Mutating a minibinder against a DUF2188 domain-containing protein

The binder covers a surface made of helix, strand and loop, where hydrophobic side chains lie among charged and polar ones. This surface belongs to the target, a DUF2188 domain-containing protein from Pseudomonadaceae. All structures and binding changes here are computed from predicted interfaces, not measured.

Target sequence: MQTLHHYQIRYRLNGEPLTHELESFAPVTEEEALLQLLIKHVEEPQVVVDAPWEHHAQPSIARRAQEAGLSDIEVSQRD

Starting binder, 69 residues: SNVDIPKIVKRIRKIAKKEGKSMKDVLEELSQRARSYLLSNGAGLETQARFKQIVVRVYREIEEIEKNQ

Here is the predicted structure of the unmutated complex.
């Protein structure tokens, strides 16, 4: 088993500077950091369960982050 | 999602004992198979990210068990 590494994600939420600590076996990319911040700050949407006939285009993770007020994301490895 | 971390850990302990492997090795094997299953079924990026969180949580529980032995 690979070793868990510790990362710090620095970011702004609606202008407020915040940090989030994250552990990962793999390098944490900016895309992964965005996903983790969306999971942290955006409540899971109520699952519109399995309506394959209602196919809707999903906004990109970058658009979702902007809409959630996330900006200035910076990832650093702390170990 | 309602992931039962203690149940997963209990299963990993049983497999590790039966196969003579460490619990961490069993976790790695199971997580690789689960990841492959998710990708084969078209799992999106959010689902993959949540799966990674679960693996880390299970790993930390395993470490806690090993610390207390």
């Amino acid at each position: 088993m690979q070793t868990l590494h510790h990362y710090q994600i620095r970011y702004r939420l609606n202008g407020e500077p915040l940090t989030h600590e994250l552990e990962s076996f793999a390098p944490v990319t900016e895309e992964e950091a965005l996903l983790q911040l969306l999971i942290k700050h955006v409540e899971e949407p109520q699952v519109v369960v399995d309506a394959p006939w209602e196919h809707h285009a999903q906004p990109s993770i970058a658009r979702r982050a902007q809409e959630a007020g996330l900006s200035d994301i910076e990832v650093s490895q702390r170990d | 999602s309602n992931v039962d971390i203690p149940k997963i850990v209990k299963r990993i302990r049983k497999i590790a004992k039966k196969e003579g492997k460490s619990m961490k090795d069993v976790l790695e094997e199971l997580s690789q198979r689960a990841r492959s299953y998710l990708l084969s079924n078209g799992a999106g990026l959010e689902t993959q990210a949540r799966f990674k969180q679960i693996v880390v949580r299970v790993y930390r529980e395993i470490e806690e068990i090993e610390k207390n032995q």

Each round mutates the reference, meaning the best binder so far, and is compared with it. Target residues are always marked as such; all others are the binder's.

Round 1. Does D25E weaken the interaction between binder and target?

Prediction: No, the interaction is essentially unaffected. D25, in helix 2, only grazes target M1, and the longer glutamate finds no lasting partner. The reference stands.

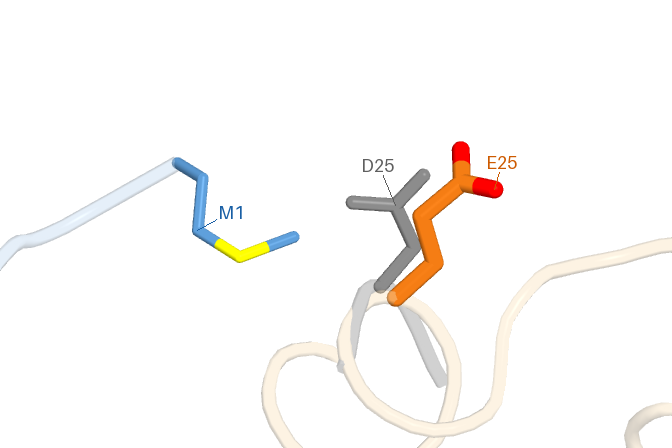
D25E near target M1, with the old side chain gray, the new one orange and the target's residues blue. Dashes in these pictures mark polar contacts in a single prediction; the text counts only contacts that most of the models share.

Round 2. Is E46L likely to make the binder stickier toward the target?

Prediction: Yes, likely much stickier. In helix 3, E46 rests on target I39 and forms a salt bridge with target R64. Leucine instead meets target L35, L38 and E44, suggesting that this largely hydrophobic patch prefers a nonpolar partner. Nearby, A49 gains contact with target L35 and a backbone hydrogen bond to target Q36, while Q53 reaches target I39. E46L joins the reference.

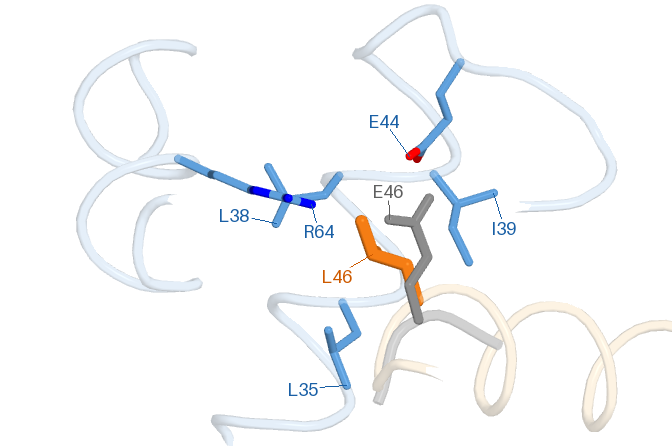
E46L with target L35, L38, I39, E44 and R64.

Round 3. Would you expect V3I with A49L to destabilise the complex?

Prediction: Yes, the complex is likely destabilised. Loop position 3 has no stable target contact either way. In helix 3, L49 spreads over target E32, L35 and Q36. Although L45 gains target E31 and T47 hydrogen-bonds to target D50, both L45 and L46 leave target L35, and R50 leaves target I39. Crowding at 49 is plausible, but neither mutation is tested alone. Both are dropped.

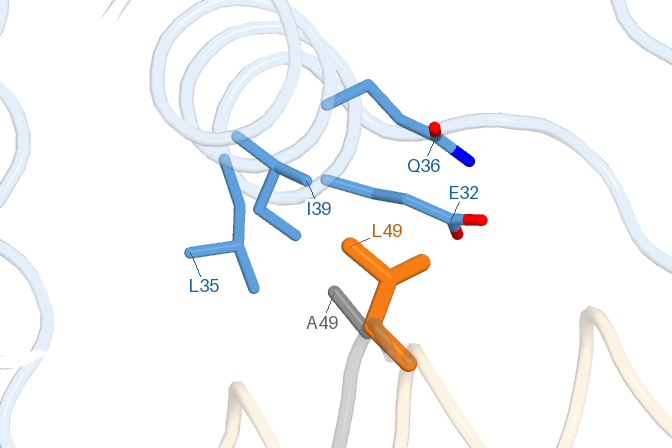
A49L with target E32, L35, Q36 and I39.

Round 4. Can you tell whether K52R makes this a weaker binder?

Prediction: Not weaker; stronger, in fact. Both side chains form a salt bridge from helix 3 to target E32, but arginine's broad guanidinium group may engage the carboxylate better. K52R is carried forward, although A49 loses its hydrogen bond to target Q36.

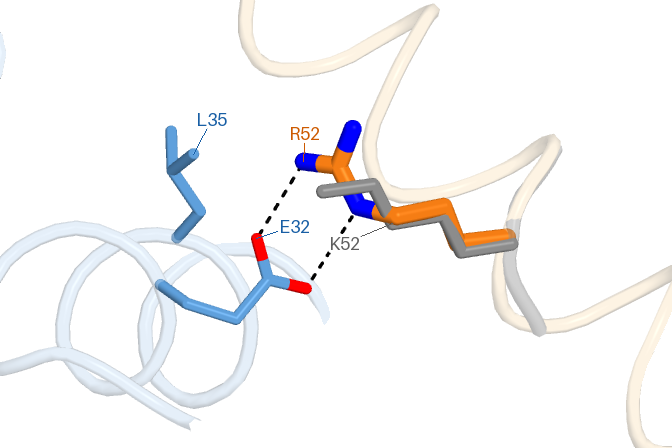
K52R with target E32 and L35.

Round 5. True or false: R50E would cost the binder some of its binding.

Prediction: True, binding is expected to fall. R50, in helix 3, lies against target I39. Glutamate hardly reaches that residue, and Q53 loses it too, though A49 regains its hydrogen bond. Nearby target E43 and E44 may also repel the new negative charge. R50 stays.

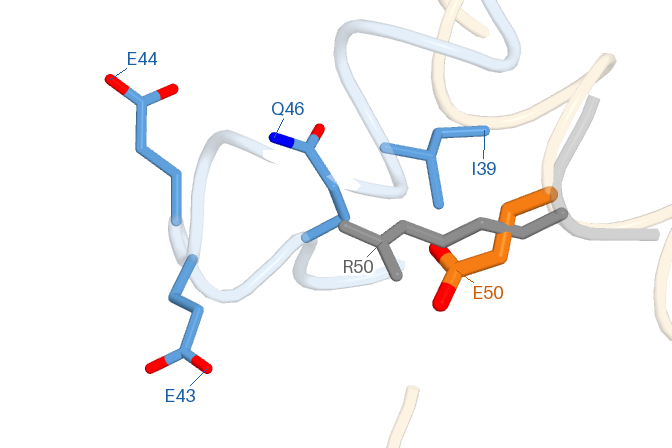
R50E with target I39, E43, E44 and Q46.

Round 6. Does E28A weaken the interaction?

Prediction: No, it is about the same. Alanine gives up the contact between helix 2's E28 and target M1, which apparently contributes little. The reference keeps E28.

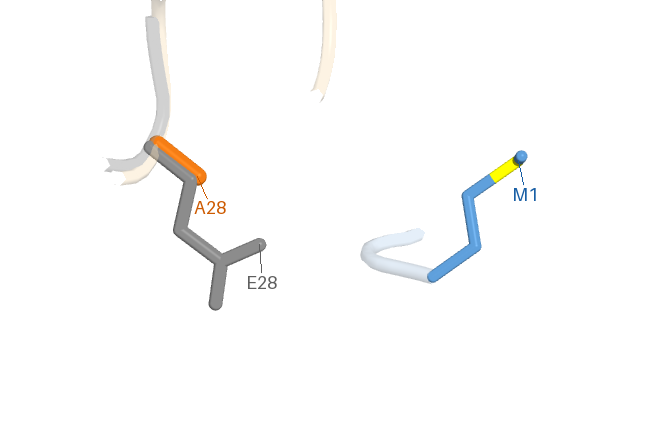
E28A near target M1.

Round 7. Is R52S likely to make the binder stickier?

Prediction: No, likely far less sticky. Short, uncharged serine cannot replace the salt bridge to target E32 and finds no other partner, which points to that charge pair as an anchor. R52 stays.

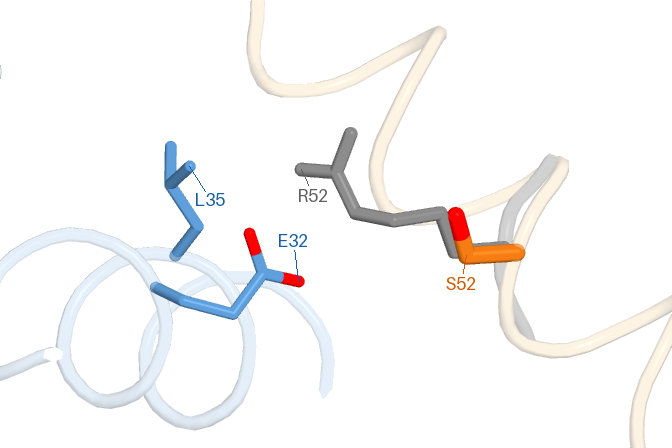
R52S with target E32 and L35.

Round 8. Would you expect E28W to destabilise the complex?

Prediction: No, stability likely stays the same. Tryptophan leans on target M1 as glutamate does, and its large ring brings no evident benefit. It is not adopted.

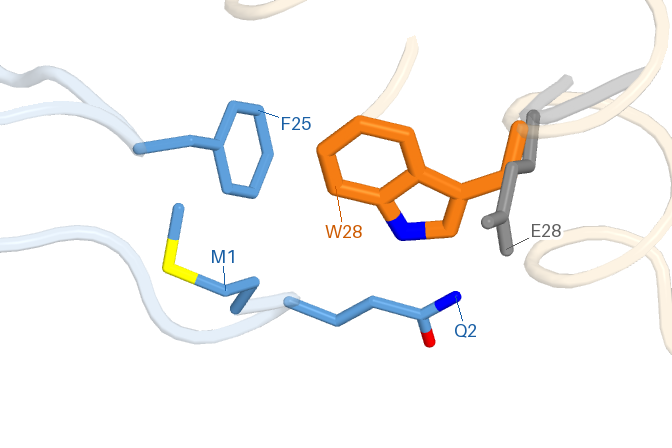
E28W with target M1, Q2 and F25.

Round 9. Might V56W make this a weaker binder?

Prediction: Yes, a far weaker binder. V56, in helix 3, nestles against target L4, E23 and F25. With tryptophan, the pose is too uncertain to read contacts from; the ring may simply be too big for the site. Valine remains.

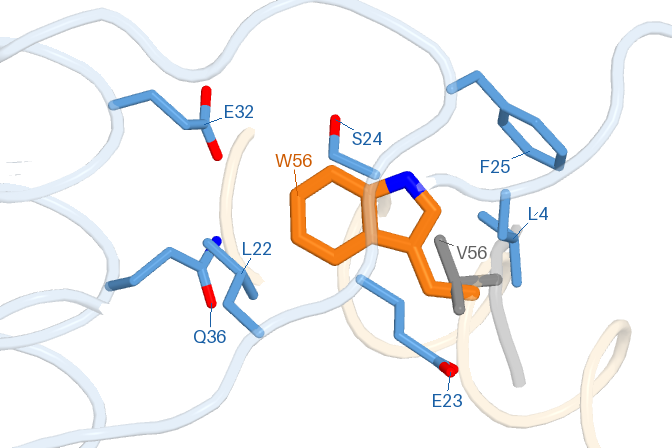
V56W among target residues including L4, E23 and F25.

Round 10. True or false: R52E would cost the binder some binding.

Prediction: True, and the expected loss is large. The salt bridge disappears, and target E32 presumably repels the glutamate. L46 gains target I61, while L27 and E28 let go of target M1. The mutation is discarded.

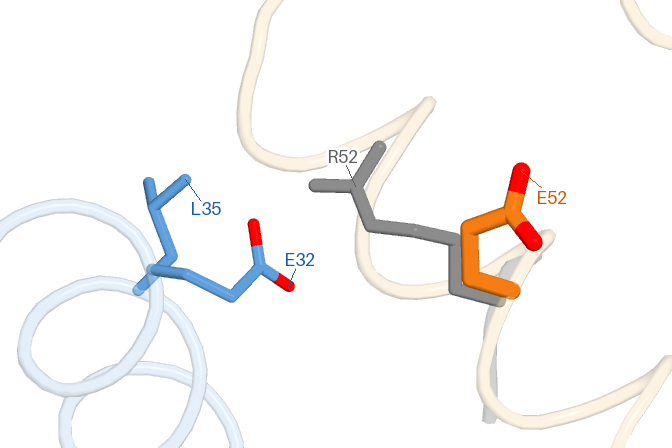
R52E with target E32 and L35.

Round 11. Does R50H with R60N weaken the interaction?

Prediction: Yes, the pair weakens it. Histidine still touches target I39. Further along helix 3, N60 offers only a hydrogen bond to target E23, where R60 has a salt bridge plus contact with target L4. A49 recovers its hydrogen bond, but Q53 loses packing against target Q36, and L27 and E28 leave target M1. The lost bridge is a plausible cause, though not an isolated one. Neither mutation is kept.

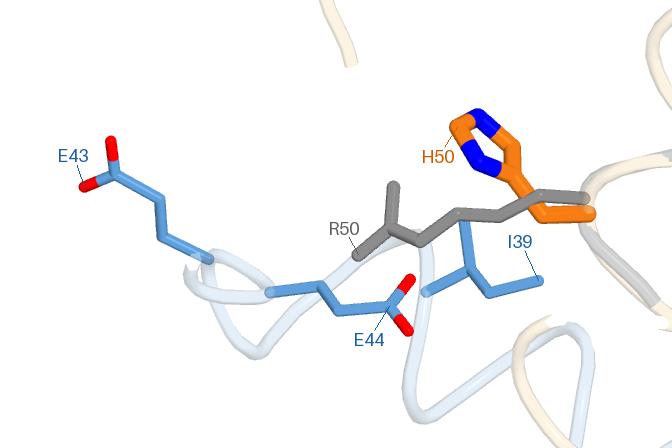
R50H with target I39, E43 and E44.

Round 12. Is E28K with R52A likely to make the binder stickier?

Prediction: No, likely much less sticky. K28 merely brushes target M1, L27 loses that contact, and L46 gains target I61. A52 cannot bridge to target E32, and the earlier single mutations at 28 and 52 suggest this is the main cost. The reference is unchanged.

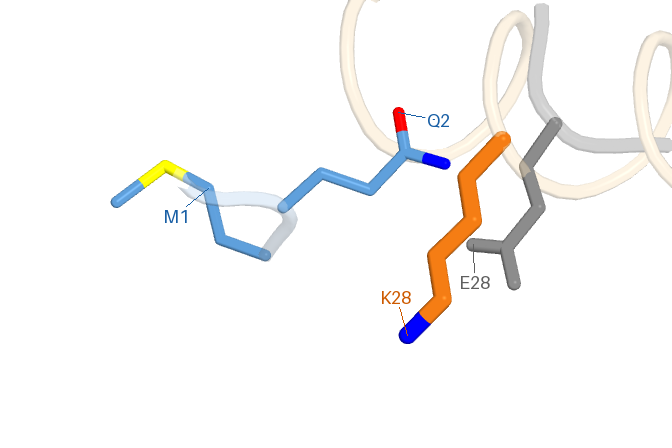
E28K with target M1 and Q2.

Round 13. Would you expect L45R to destabilise the complex?

Prediction: No, stability likely holds level. This helix 3 arginine keeps leucine's contact with target L35 and adds a salt bridge to target E31, while A49 regains its hydrogen bond. The contacts do not explain why no gain follows. L45 stays.

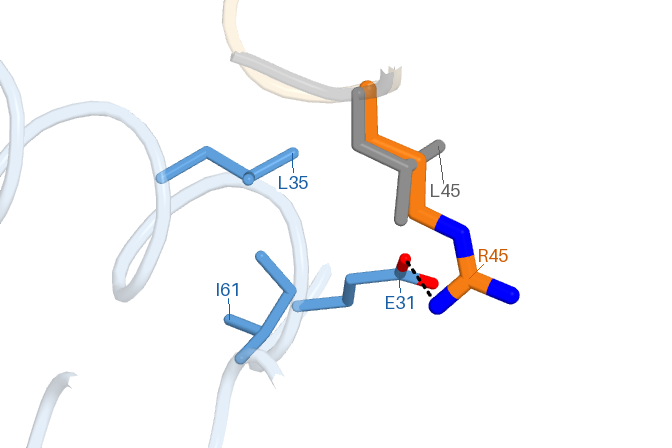
L45R with target E31, L35 and I61.

Round 14. Can you tell whether A49R makes this a weaker binder?

Prediction: Yes, a much weaker one. Alanine sits against target L35, whereas the arginine variant cannot be placed reliably. Together with round 3, this suggests little room at 49. Alanine is retained.

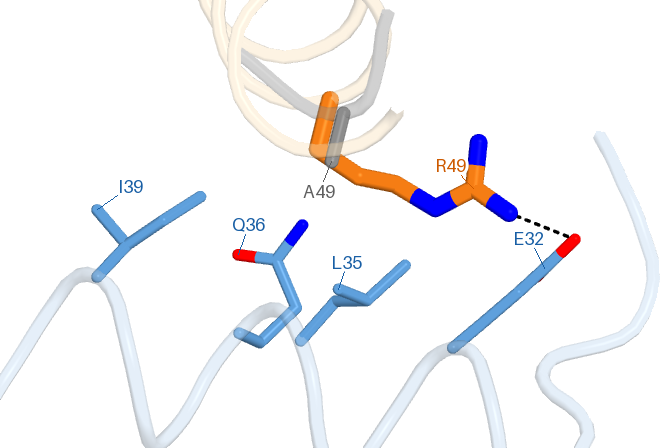
A49R with target E32, L35, Q36 and I39.

Round 15. True or false: L27H with A34G would cost the binder some binding.

Prediction: False; it is expected to gain binding. Both positions lie in helix 2, and 34 has no lasting target contact before or after. Position 27 switches from target M1 to target F25, whose aromatic ring may suit histidine's. V55 also gains target F25, E28 shifts from target M1 to target Q2, and A49 again hydrogen-bonds to target Q36. The credit cannot be divided, and both mutations enter the reference.

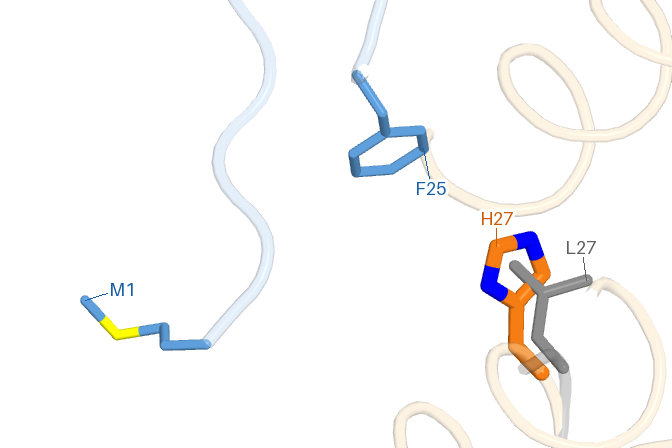
L27H with target M1 and F25.

Round 16. Does R52K with R60S weaken the interaction?

Prediction: Yes, it weakens greatly. Lysine keeps the bridge to target E32 but reverses round 4's favorable mutation. Serine loses R60's salt bridge and only skims target L4 and E23, while L46 loses a contact with target I39. Both mutations may contribute, and both arginines stay.

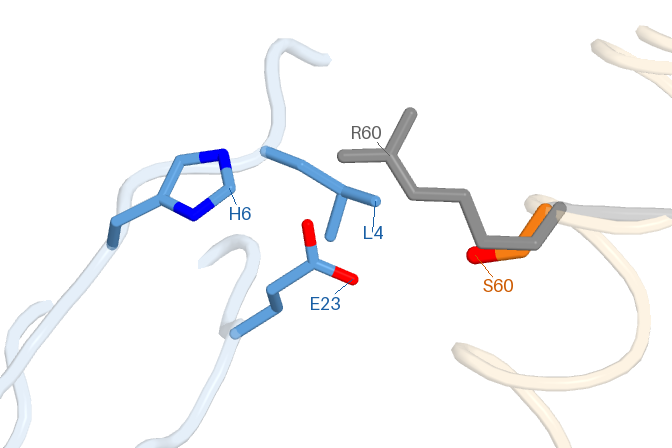
R60S with target L4, H6 and E23.

Round 17. Is R57A likely to make the binder stickier?

Prediction: No, likely unchanged. Although position 57 is in helix 3, neither side chain steadily engages the target. The reference keeps R57.

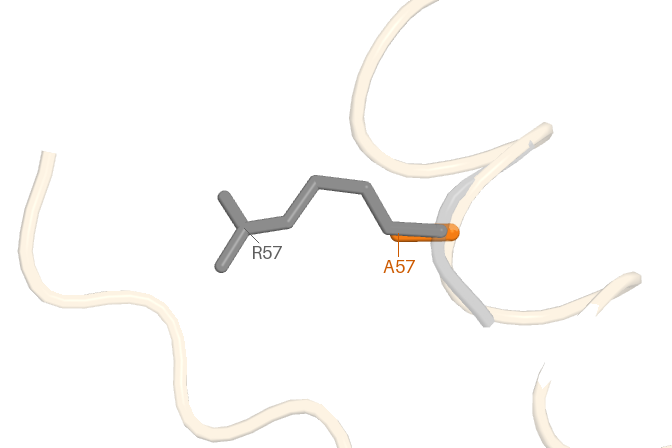
R57A, with no target residue close enough to draw.

Round 18. Would you expect Q53M with V56N to destabilise the complex?

Prediction: Yes, it is likely severely destabilised. In helix 3, methionine keeps contact with target I39 but loses Q53's hydrogen bond and packing with target Q36. N56 still touches target L4 and hydrogen-bonds to the backbone of target E23, but leaves target F25, as does V55. E28 also loses target Q2, and L46 loses target I39. Removing a polar partner and putting a polar group on a hydrophobic patch could each be costly. Neither mutation is kept.

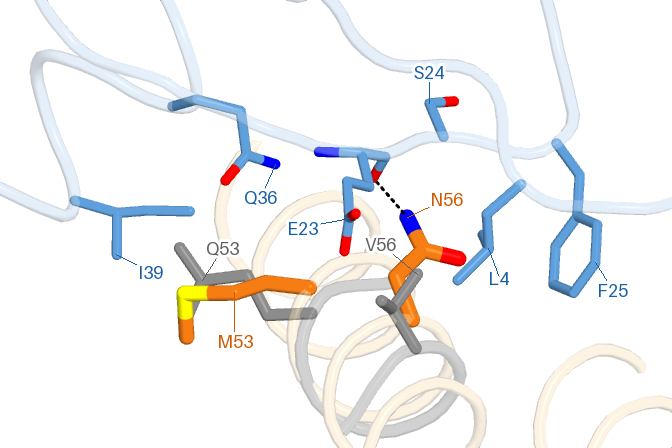
Q53M and V56N with target L4, E23, S24, F25, Q36 and I39.

The best design carries L27H, A34G, E46L and K52R. It is predicted to bind far better than the starting binder, with a confidently modelled interface.

Final binder: SNVDIPKIVKRIRKIAKKEGKSMKDVHEELSQRGRSYLLSNGAGLLTQARFRQIVVRVYREIEEIEKNQ

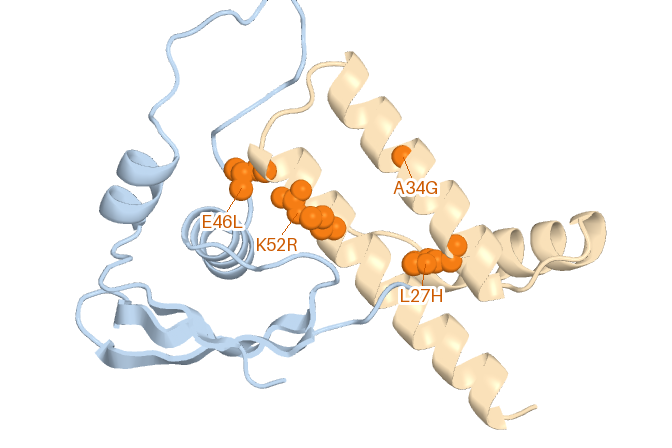
The whole final complex, with the target pale blue, the binder pale orange and side chains that differ from the start as orange spheres.

The predictions favor an interface carried by helix 3, combining hydrophobic packing with well-placed positive charges. Against target L35 and I39, they favor leucine at 46, with a small alanine at 49 and arginine rather than glutamate at 50. The clearest preference is at 52, opposite target E32: arginine beats lysine, while serine and glutamate fare far worse than arginine. R60 opposite target E23 and Q53 opposite target Q36 also appear worth keeping, though that evidence comes only from paired mutations.

Around target L4 and F25, the favored design uses compact V56, supported by V55, Y59 and helix 2's H27, which is tested only alongside G34. The single mutations tried at 25, 28, 45 and 57 make little predicted difference. The predictions argue against bulk at 49 or 56, negative charge at 50 or 52, and short neutral replacements for the arginines at 52 and 60.